# Fitting a nanobody to FK506-binding protein 1

FK506-binding protein 1 is a prolyl isomerase that binds the immunosuppressant FK506. The site considered here is a largely aromatic pocket, rimmed by a charged stretch and a proline-rich loop.

Target sequence: MGVTVENISAGDGKTFPQPGDSVTIHYVGTLLDGSKFDSSRDRGTPFVCRIGQGQVIRGWDEGVPQLSIGQKANLICTPDYAYGARGFPPVIPPNSTLKFEVELLKIN

Starting nanobody: AVQLQASGGGFVQPGGSLRLSCAASGFTSSSYYMNWFRQAPGKEREFVSEIFWARGSTYYADSVKGRFTISRDNSKNTVYLQMNSLRAEDTATYYCAKRLTILRLSDEYDYWGQGTQVTVSS

Folding the sequences together gives this model.
């Protein structure tokens, strides 16, 4: 499994995103060594995207639908579910596993 | 409103140097990426260089590595592109851009500056 979901706090347990849904998410993205590369919390504005349609990395497209509204969880994404052998220089080295602490705020 | 102002272009002979500047206003976060792109007539826009503002980490396209240097000045919210050993193939309109997140897989950048022309001709 290219993405592992580690629950932090429960959501409603019944409202889950479907492919094509618009999701509103706060997140903090780090390398496994704790180095932050991205954070919607630092920007002060939640991130909005359509899920399940290849707009974001595969770890999100497959991990986020496993969360219910209000849930906070870590998504641990293997390289092939993130940026692969290329990475995203200068901050994501090749073949990096990434951790996202996500909070699903809103669906549609 | 966030505005990006690119400047410093001009005419230069092969082997010469130019320094481009991209001044930004309205930003309050250090968790973002600034980029230089270039586009020659009839060609697709191509990546030149990137800097992650928070740590100053840099990255370069292979075609410019060793000749171009991206840098930043936090006090002026400005990125620079020092271009040395210029070649005819470096002739292009150079654009700066800001990217807030790398999660989106598209090449969409959140903010773009107006371009500045660089012409390298003997």
């Amino acid at each position: 499994m290219g993405v592992t979901v580690e629950n932090i706090s429960a959501g409603d347990g019944k409202t889950f995103p479907q492919p094509g849904d618009s999701v509103t998410i706060h997140y903090v993205g780090t390398l496994l060594d704790g180095s932050k590369f991205d954070s919607s919390r630092d920007r002060g504005t939640p991130f909005v995207c359509r899920i399940g349609q290849g707009q974001v990395i595969r770890g999100w497209d497959e991990g986020v639908p496993q969360l219910s509204i209000g849930q906070k969880a870590n998504l641990i994404c293997t390289p092939d579910y993130a940026y692969g052998a290329r990475g995203f220089p200068p901050v994501i080295p090749p073949n990096s596993t990434l951790k996202f602490e996500v909070e699903l705020l809103k669906i549609n | 409103a966030v505005q990006l102002q690119a400047s410093g272009g001009g005419f230069v002979q092969p082997g010469g140097s130019l320094r481009l500047s991209c001044a930004a206003s309205g930003f309050t976060s250090s968790s973002y990426y600034m980029n230089w792109f270039r586009q020659a007539p009839g060609k697709e826009r191509e990546f030149v260089s990137e800097i992650f503002w928070a740590r100053g980490s840099t990255y370069y396209a292979d075609s410019v590595k060793g000749r171009f240097t991206i840098s930043r000045d936090n006090s002026k919210n400005t990125v620079y592109l020092q271009m040395n050993s210029l070649r005819a193939e470096d002739t292009a309109t150079y654009y700066c851009a800001k990217r807030l997140t790398i999660l989106r897989l598209s090449d969409e950048y959140d903010y773009w500056g107006q371009g500045t022309q660089v012409t390298v001709s003997s």

All structures and binding effects described here come from computation rather than experiment. Residues are numbered sequentially along each chain, not by an antibody scheme.

The nanobody's CDR3 loop reaches into the pocket, which is lined by target Tyr27, Phe47, Ile57, Trp60 and Phe100. CDR1 lies beside the charged rim, target Lys36 to Arg43, while CDR2 covers target Pro89, Pro90 and Val91. Each step mutates the parent sequence, the best design so far, and is judged against it.

## The pocket and its walls

Step 1 is R55H+L103R. Binder Arg55 hydrogen-bonds to the backbone of target Lys36, and Leu103 touches all five pocket residues. The variant is predicted to bind worse and is set aside. The model cannot place it reliably, but burying a charge among aromatic rings is a likely cost.

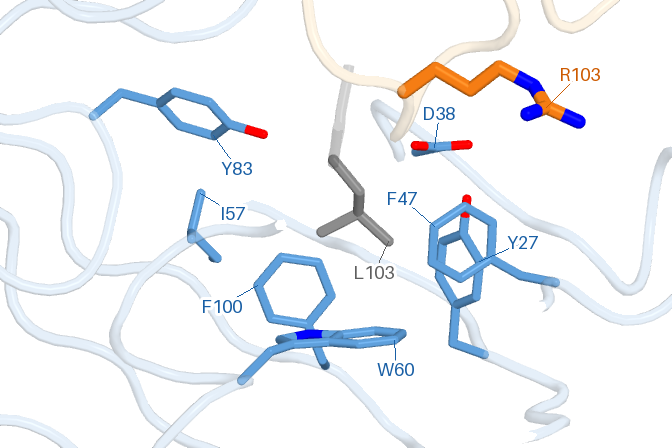
L103R laid onto the parent's pose, with the old side chain gray, the new one orange and target residues, including Tyr27, Trp60 and Phe100, blue. Dashes in these pictures mark polar contacts in a single prediction; the description keeps to bonds found in a majority of the models.

Step 2 tries Y59F+I102L. Binder Tyr59 rests on target Pro89 and Pro90, while Ile102 fits among target Phe37, Tyr83, Phe88 and Ile92. The predicted effect is negative, so the parent sequence stays. No dependable structure emerges; either leucine's different branching or the missing hydroxyl could be responsible.

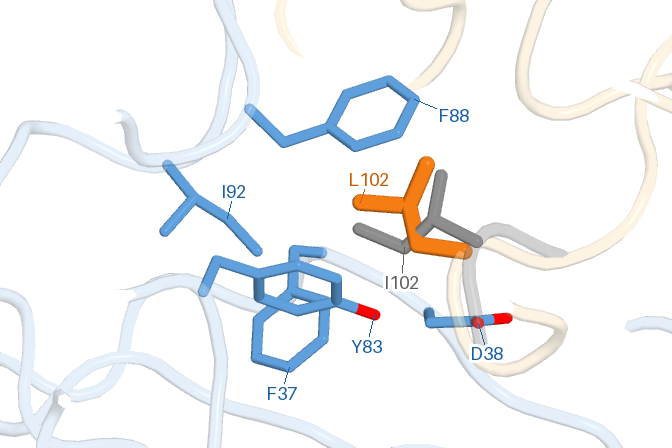
I102L among target Phe37, Tyr83, Phe88 and Ile92.

Step 3, T58W+L103M, changes binder Thr58, which grazes target Pro90, and the pocket-filling Leu103. Predicted binding is about the same, and neither mutation is kept. Trp58 remains peripheral, and Met103 reaches the same five residues, suggesting that the pocket accepts another nonpolar side chain of similar size.

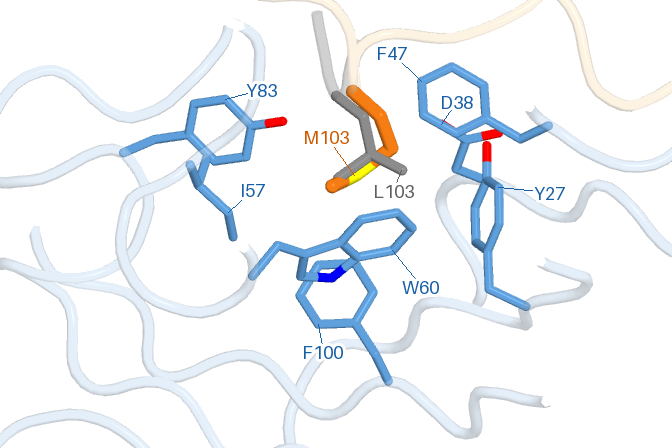
L103M among target Tyr27, Phe47, Ile57, Trp60 and Phe100.

## The charged rim and neighboring CDR3 contacts

In step 4, S31T+Y33F, binder Ser31 only brushes target Asp38, Ser39 and Asp42, while Tyr33 touches target Val91 and hydrogen-bonds to the Phe37 backbone. The variant is expected to be a much stronger binder and becomes the parent sequence. Thr31 lies against target Lys36, Phe37 and Asp38, and binder Ser29 now meets Asp42. Phe33 keeps the Val91 contact but loses the hydrogen bond. Fuller packing at position 31 may explain the gain, though the mutations are not tested separately.

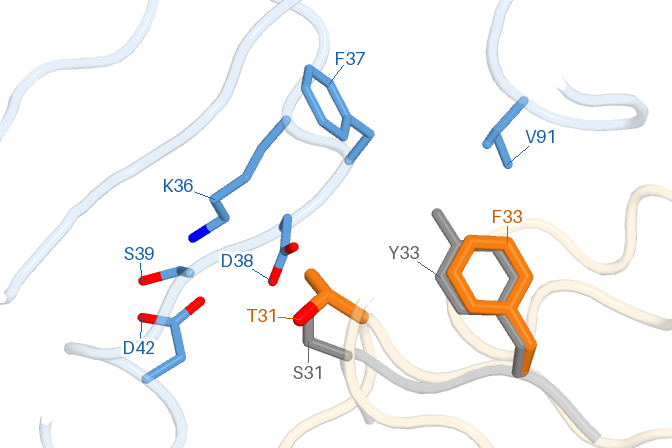
S31T+Y33F beside target Lys36, Phe37, Asp38 and Val91.

Step 5 makes R55G+L100Q. Binder Arg55 bonds to the target's Lys36 backbone, and Leu100 holds target Arg43 through packing and a backbone hydrogen bond. By the model, this variant is far less likely to bind, and it is dropped. Its placement is uncertain, but glycine has no side chain to replace arginine's bond, which may contribute.

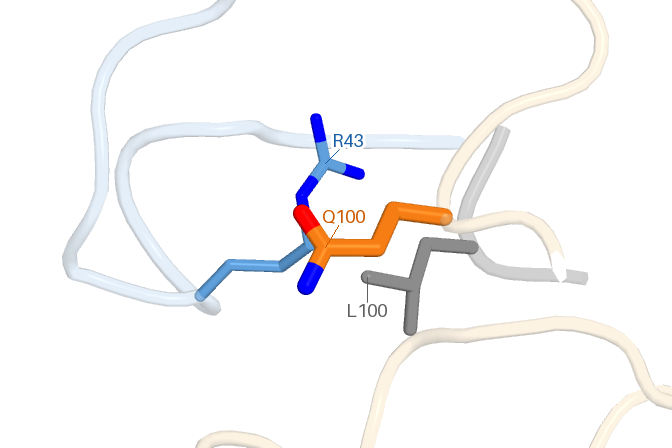
L100Q next to target Arg43.

Step 6, T31L+T58M, revisits binder Thr31, against target Lys36, Phe37 and Asp38, and Thr58, at the edge of target Pro90. The pair is predicted to boost binding and is carried forward. Leu31 spans target Lys36, Asp38, Ser39 and Asp42, and binder Thr28 gains a hydrogen bond to the Arg43 backbone. Met58 hardly touches the target, so leucine's longer reach is the likelier cause. Even charged residues offer nonpolar carbons for packing.

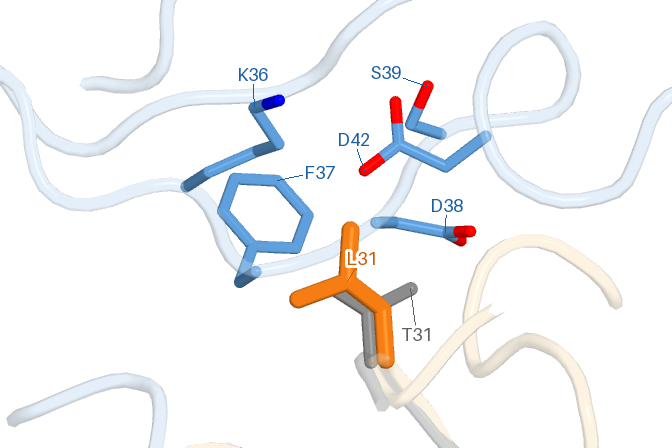
T31L alongside target Lys36, Asp38, Ser39 and Asp42.

Step 7 introduces I102N+R104Y. Binder Ile102 sits in its hydrophobic niche, while Arg104 leans on target Phe47 and bonds to the Val48 backbone. The variant is predicted to bind far worse and is discarded. The model settles on no clear arrangement, but a polar amide probably suits that niche poorly.

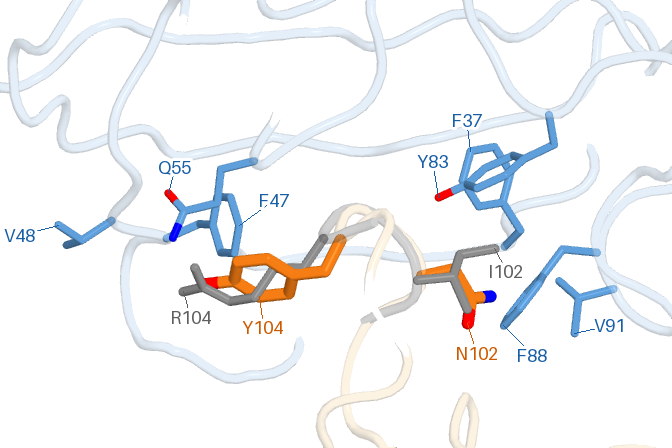
I102N+R104Y with target Phe37, Phe47, Val48, Tyr83 and Phe88.

Step 8 is S29G+F33Y. Binder Ser29 contacts target Asp42 and Arg43, and Phe33 contacts target Val91. The predicted effect is positive, and both mutations enter the parent sequence. Tyr33 restores the bond to the target's Phe37 backbone. Gly29 makes little contact, but the binder backbone gains hydrogen bonds from Ser30 and Leu31 to target Asp42, and from Ile102 to target Asp38. Glycine's flexibility may let CDR1 settle while the hydroxyl anchors it.

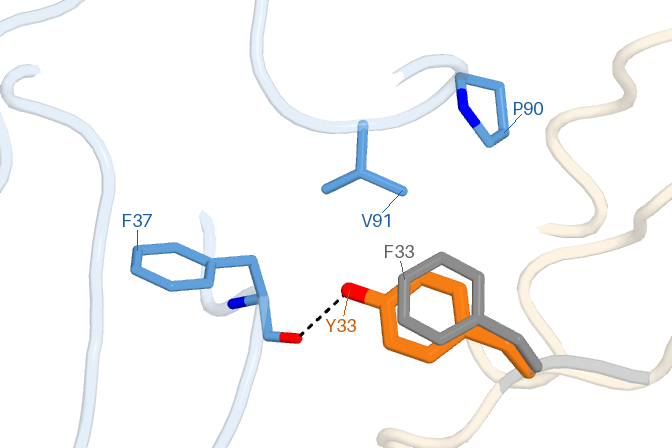
F33Y near target Phe37, Pro90 and Val91.

Step 9, L100N+E108G, alters binder Leu100, on target Arg43, and Glu108, which has no lasting target contact. The result is expected to be a weaker binder and is not kept. Asn100 preserves both Arg43 contacts, although binder Thr28 loses its bond there. These small contact changes do not clearly explain the decline.

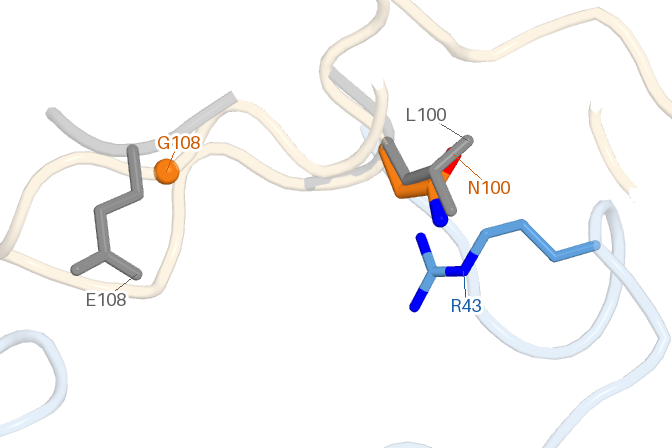
L100N+E108G with target Arg43.

In step 10, R99K+I102N, binder Arg99 touches target Phe88, part of the niche around Ile102. The pair is predicted to diminish binding sharply, leaving the parent sequence in place. Lys99 still meets Phe88, but Asn102 loses target Phe37, Ile92 and the Asp38 bond, and several CDR1 hydrogen bonds disappear. Isoleucine's nonpolar bulk plausibly helps seat both loops.

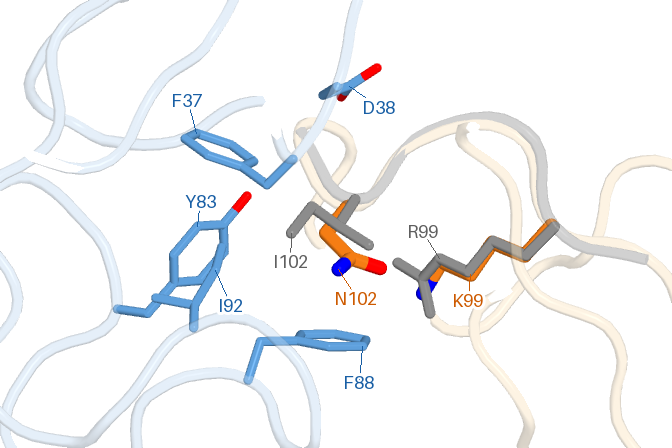
R99K+I102N among target Phe37, Asp38, Tyr83, Phe88 and Ile92.

## Around the pocket's edge

Step 11 tests L31K+L105I. Binder Leu31 lies along the charged rim; Leu105 covers target Gln55, Val56 and Ile57 and pairs backbones with Gln55. The predicted effect is strongly negative, and the pair is dropped. With no trustworthy structure, the cause is open: lysine could repel target Lys36, or isoleucine's branching could disturb the backbone pairing.

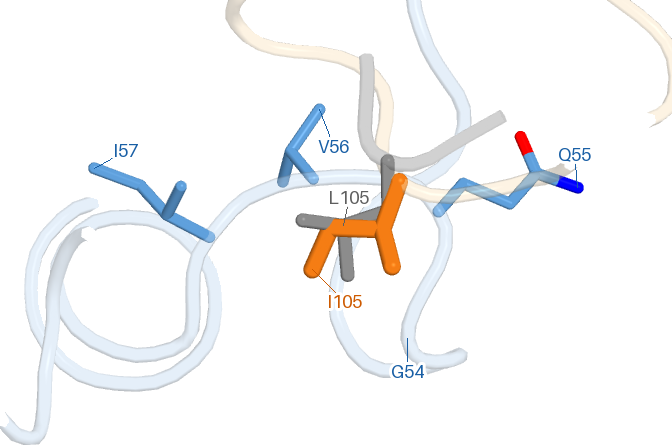
L105I beside target Gly54, Gln55, Val56 and Ile57.

Step 12, S30D+L31T, replaces binder Ser30 and Leu31, whose backbones both bond to target Asp42. By the model, the variant is less likely to bind, so the parent sequence stands. Thr31 packs on the rim and bonds to the target's Ser39 backbone, but both Asp42 bonds vanish, as does binder Ile102's bond to Asp38. Asp30 sits close to Asp42, so charge repulsion probably contributes.

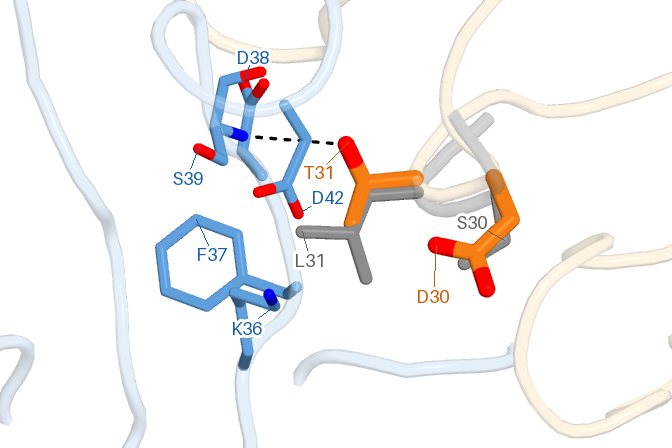
S30D+L31T near target Lys36, Asp38, Ser39 and Asp42.

Step 13 makes L31R+Y33W, changing binder Leu31 on the rim and Tyr33, which links target Phe37 and Val91. The variant is expected to be a far weaker binder and is set aside. Its position on the target is unresolved; the larger side chains may crowd the rim.

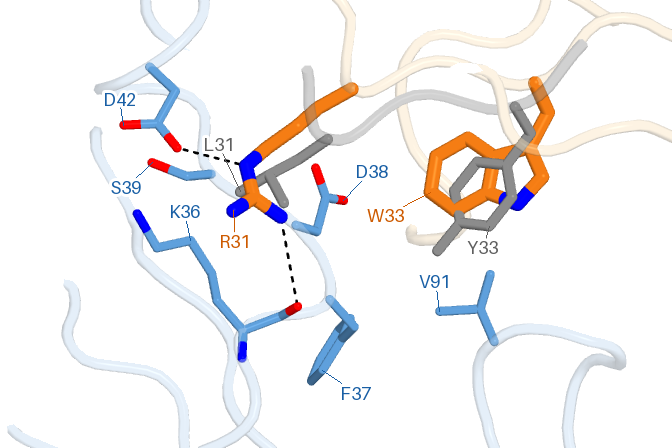
L31R+Y33W with target Lys36, Phe37, Asp42 and Val91.

Step 14, Y33W+Y59F, mutates the same Tyr33 along with binder Tyr59, on target Pro89 and Pro90. This pair is predicted to bind much worse and is not retained. Both new rings keep their packing partners, but CDR1 loses hydrogen bonds to target Phe37, Asp42 and Arg43. That pattern suggests tryptophan, bulkier and lacking the hydroxyl, unsettles the loop.

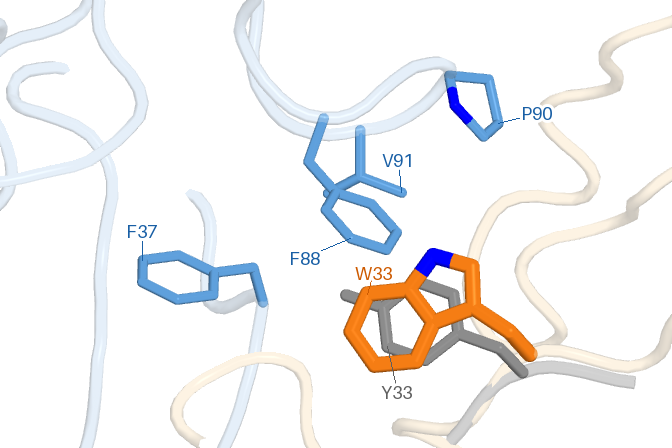
Y33W near target Phe37, Phe88, Pro90 and Val91.

Step 15 is R55W+I102Y. Binder Arg55 bonds to the target's Lys36 backbone, and Ile102 fills the niche beside target Tyr83. The mutations are predicted to diminish binding greatly and are discarded. No reliable complex results, though tyrosine may be too large for the niche and tryptophan may fail to replace arginine's bond.

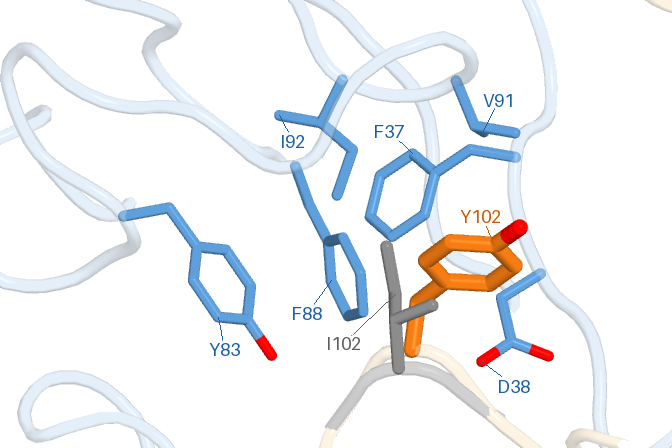
I102Y among target Phe37, Tyr83, Phe88 and Ile92.

Step 16 tries S57Y+L100D, where binder Ser57 touches target Pro90 and Leu100 touches target Arg43. Predicted binding is essentially unchanged, and the parent sequence stays. Tyr57 extends to target Val91, and Asp100 keeps both Arg43 contacts, while binder Thr28 loses its bond. The gain and loss may cancel, or both may matter little.

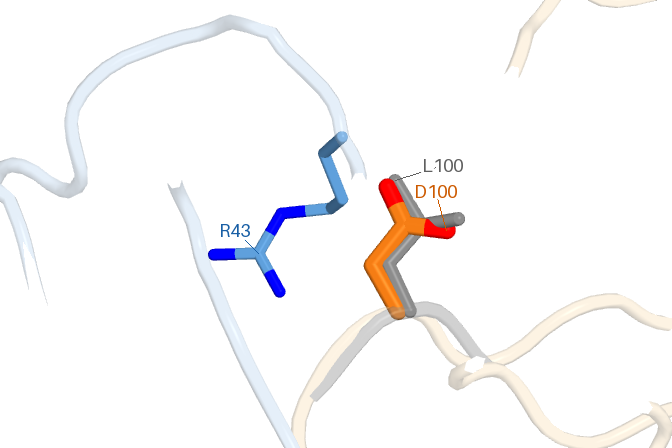
L100D next to target Arg43.

## The whole interface

The best design comes from step 8. It differs from the start by S29G+S31L+T58M and is predicted to bind far better, with a confidently modelled interface.

Final nanobody: AVQLQASGGGFVQPGGSLRLSCAASGFTGSLYYMNWFRQAPGKEREFVSEIFWARGSMYYADSVKGRFTISRDNSKNTVYLQMNSLRAEDTATYYCAKRLTILRLSDEYDYWGQGTQVTVSS

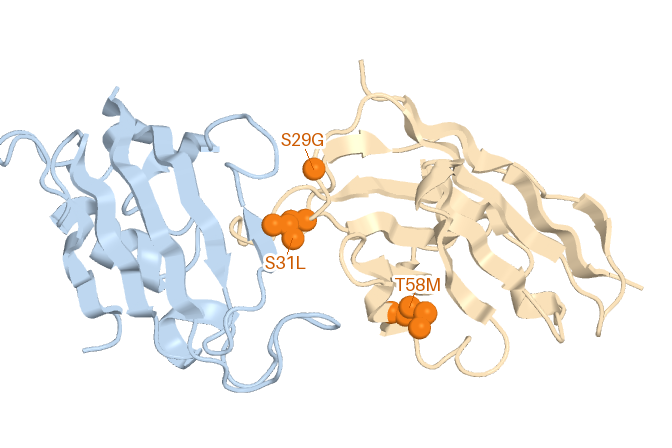
The final complex, with the target pale blue, the binder pale orange and side chains that differ from the start as orange spheres.

Because every step pairs two mutations, preferences at single positions are inferences. In CDR3, the predictions favor a nonpolar core: isoleucine at 102, leucine or methionine at 103, and leucine at 105. Binder Thr101 and Arg104 add hydrogen bonds around it, while position 100 can keep its contacts with other side chains.

Along the charged rim, they favor an uncharged packing residue at binder position 31, preferably leucine, and Tyr33 together with a flexible Gly29, although phenylalanine at 33 is also accommodated. In CDR2, the favored design keeps Arg55 bonded to the target backbone and the aromatic Phe52 and Tyr59 on the proline-rich loop, while position 58 appears permissive.

The predictions argue against a charge at binder position 103, polar or reshaped side chains at 102, replacing Arg55, tryptophan at 33, a positive charge at 31, and an acid at 30 beside target Asp42.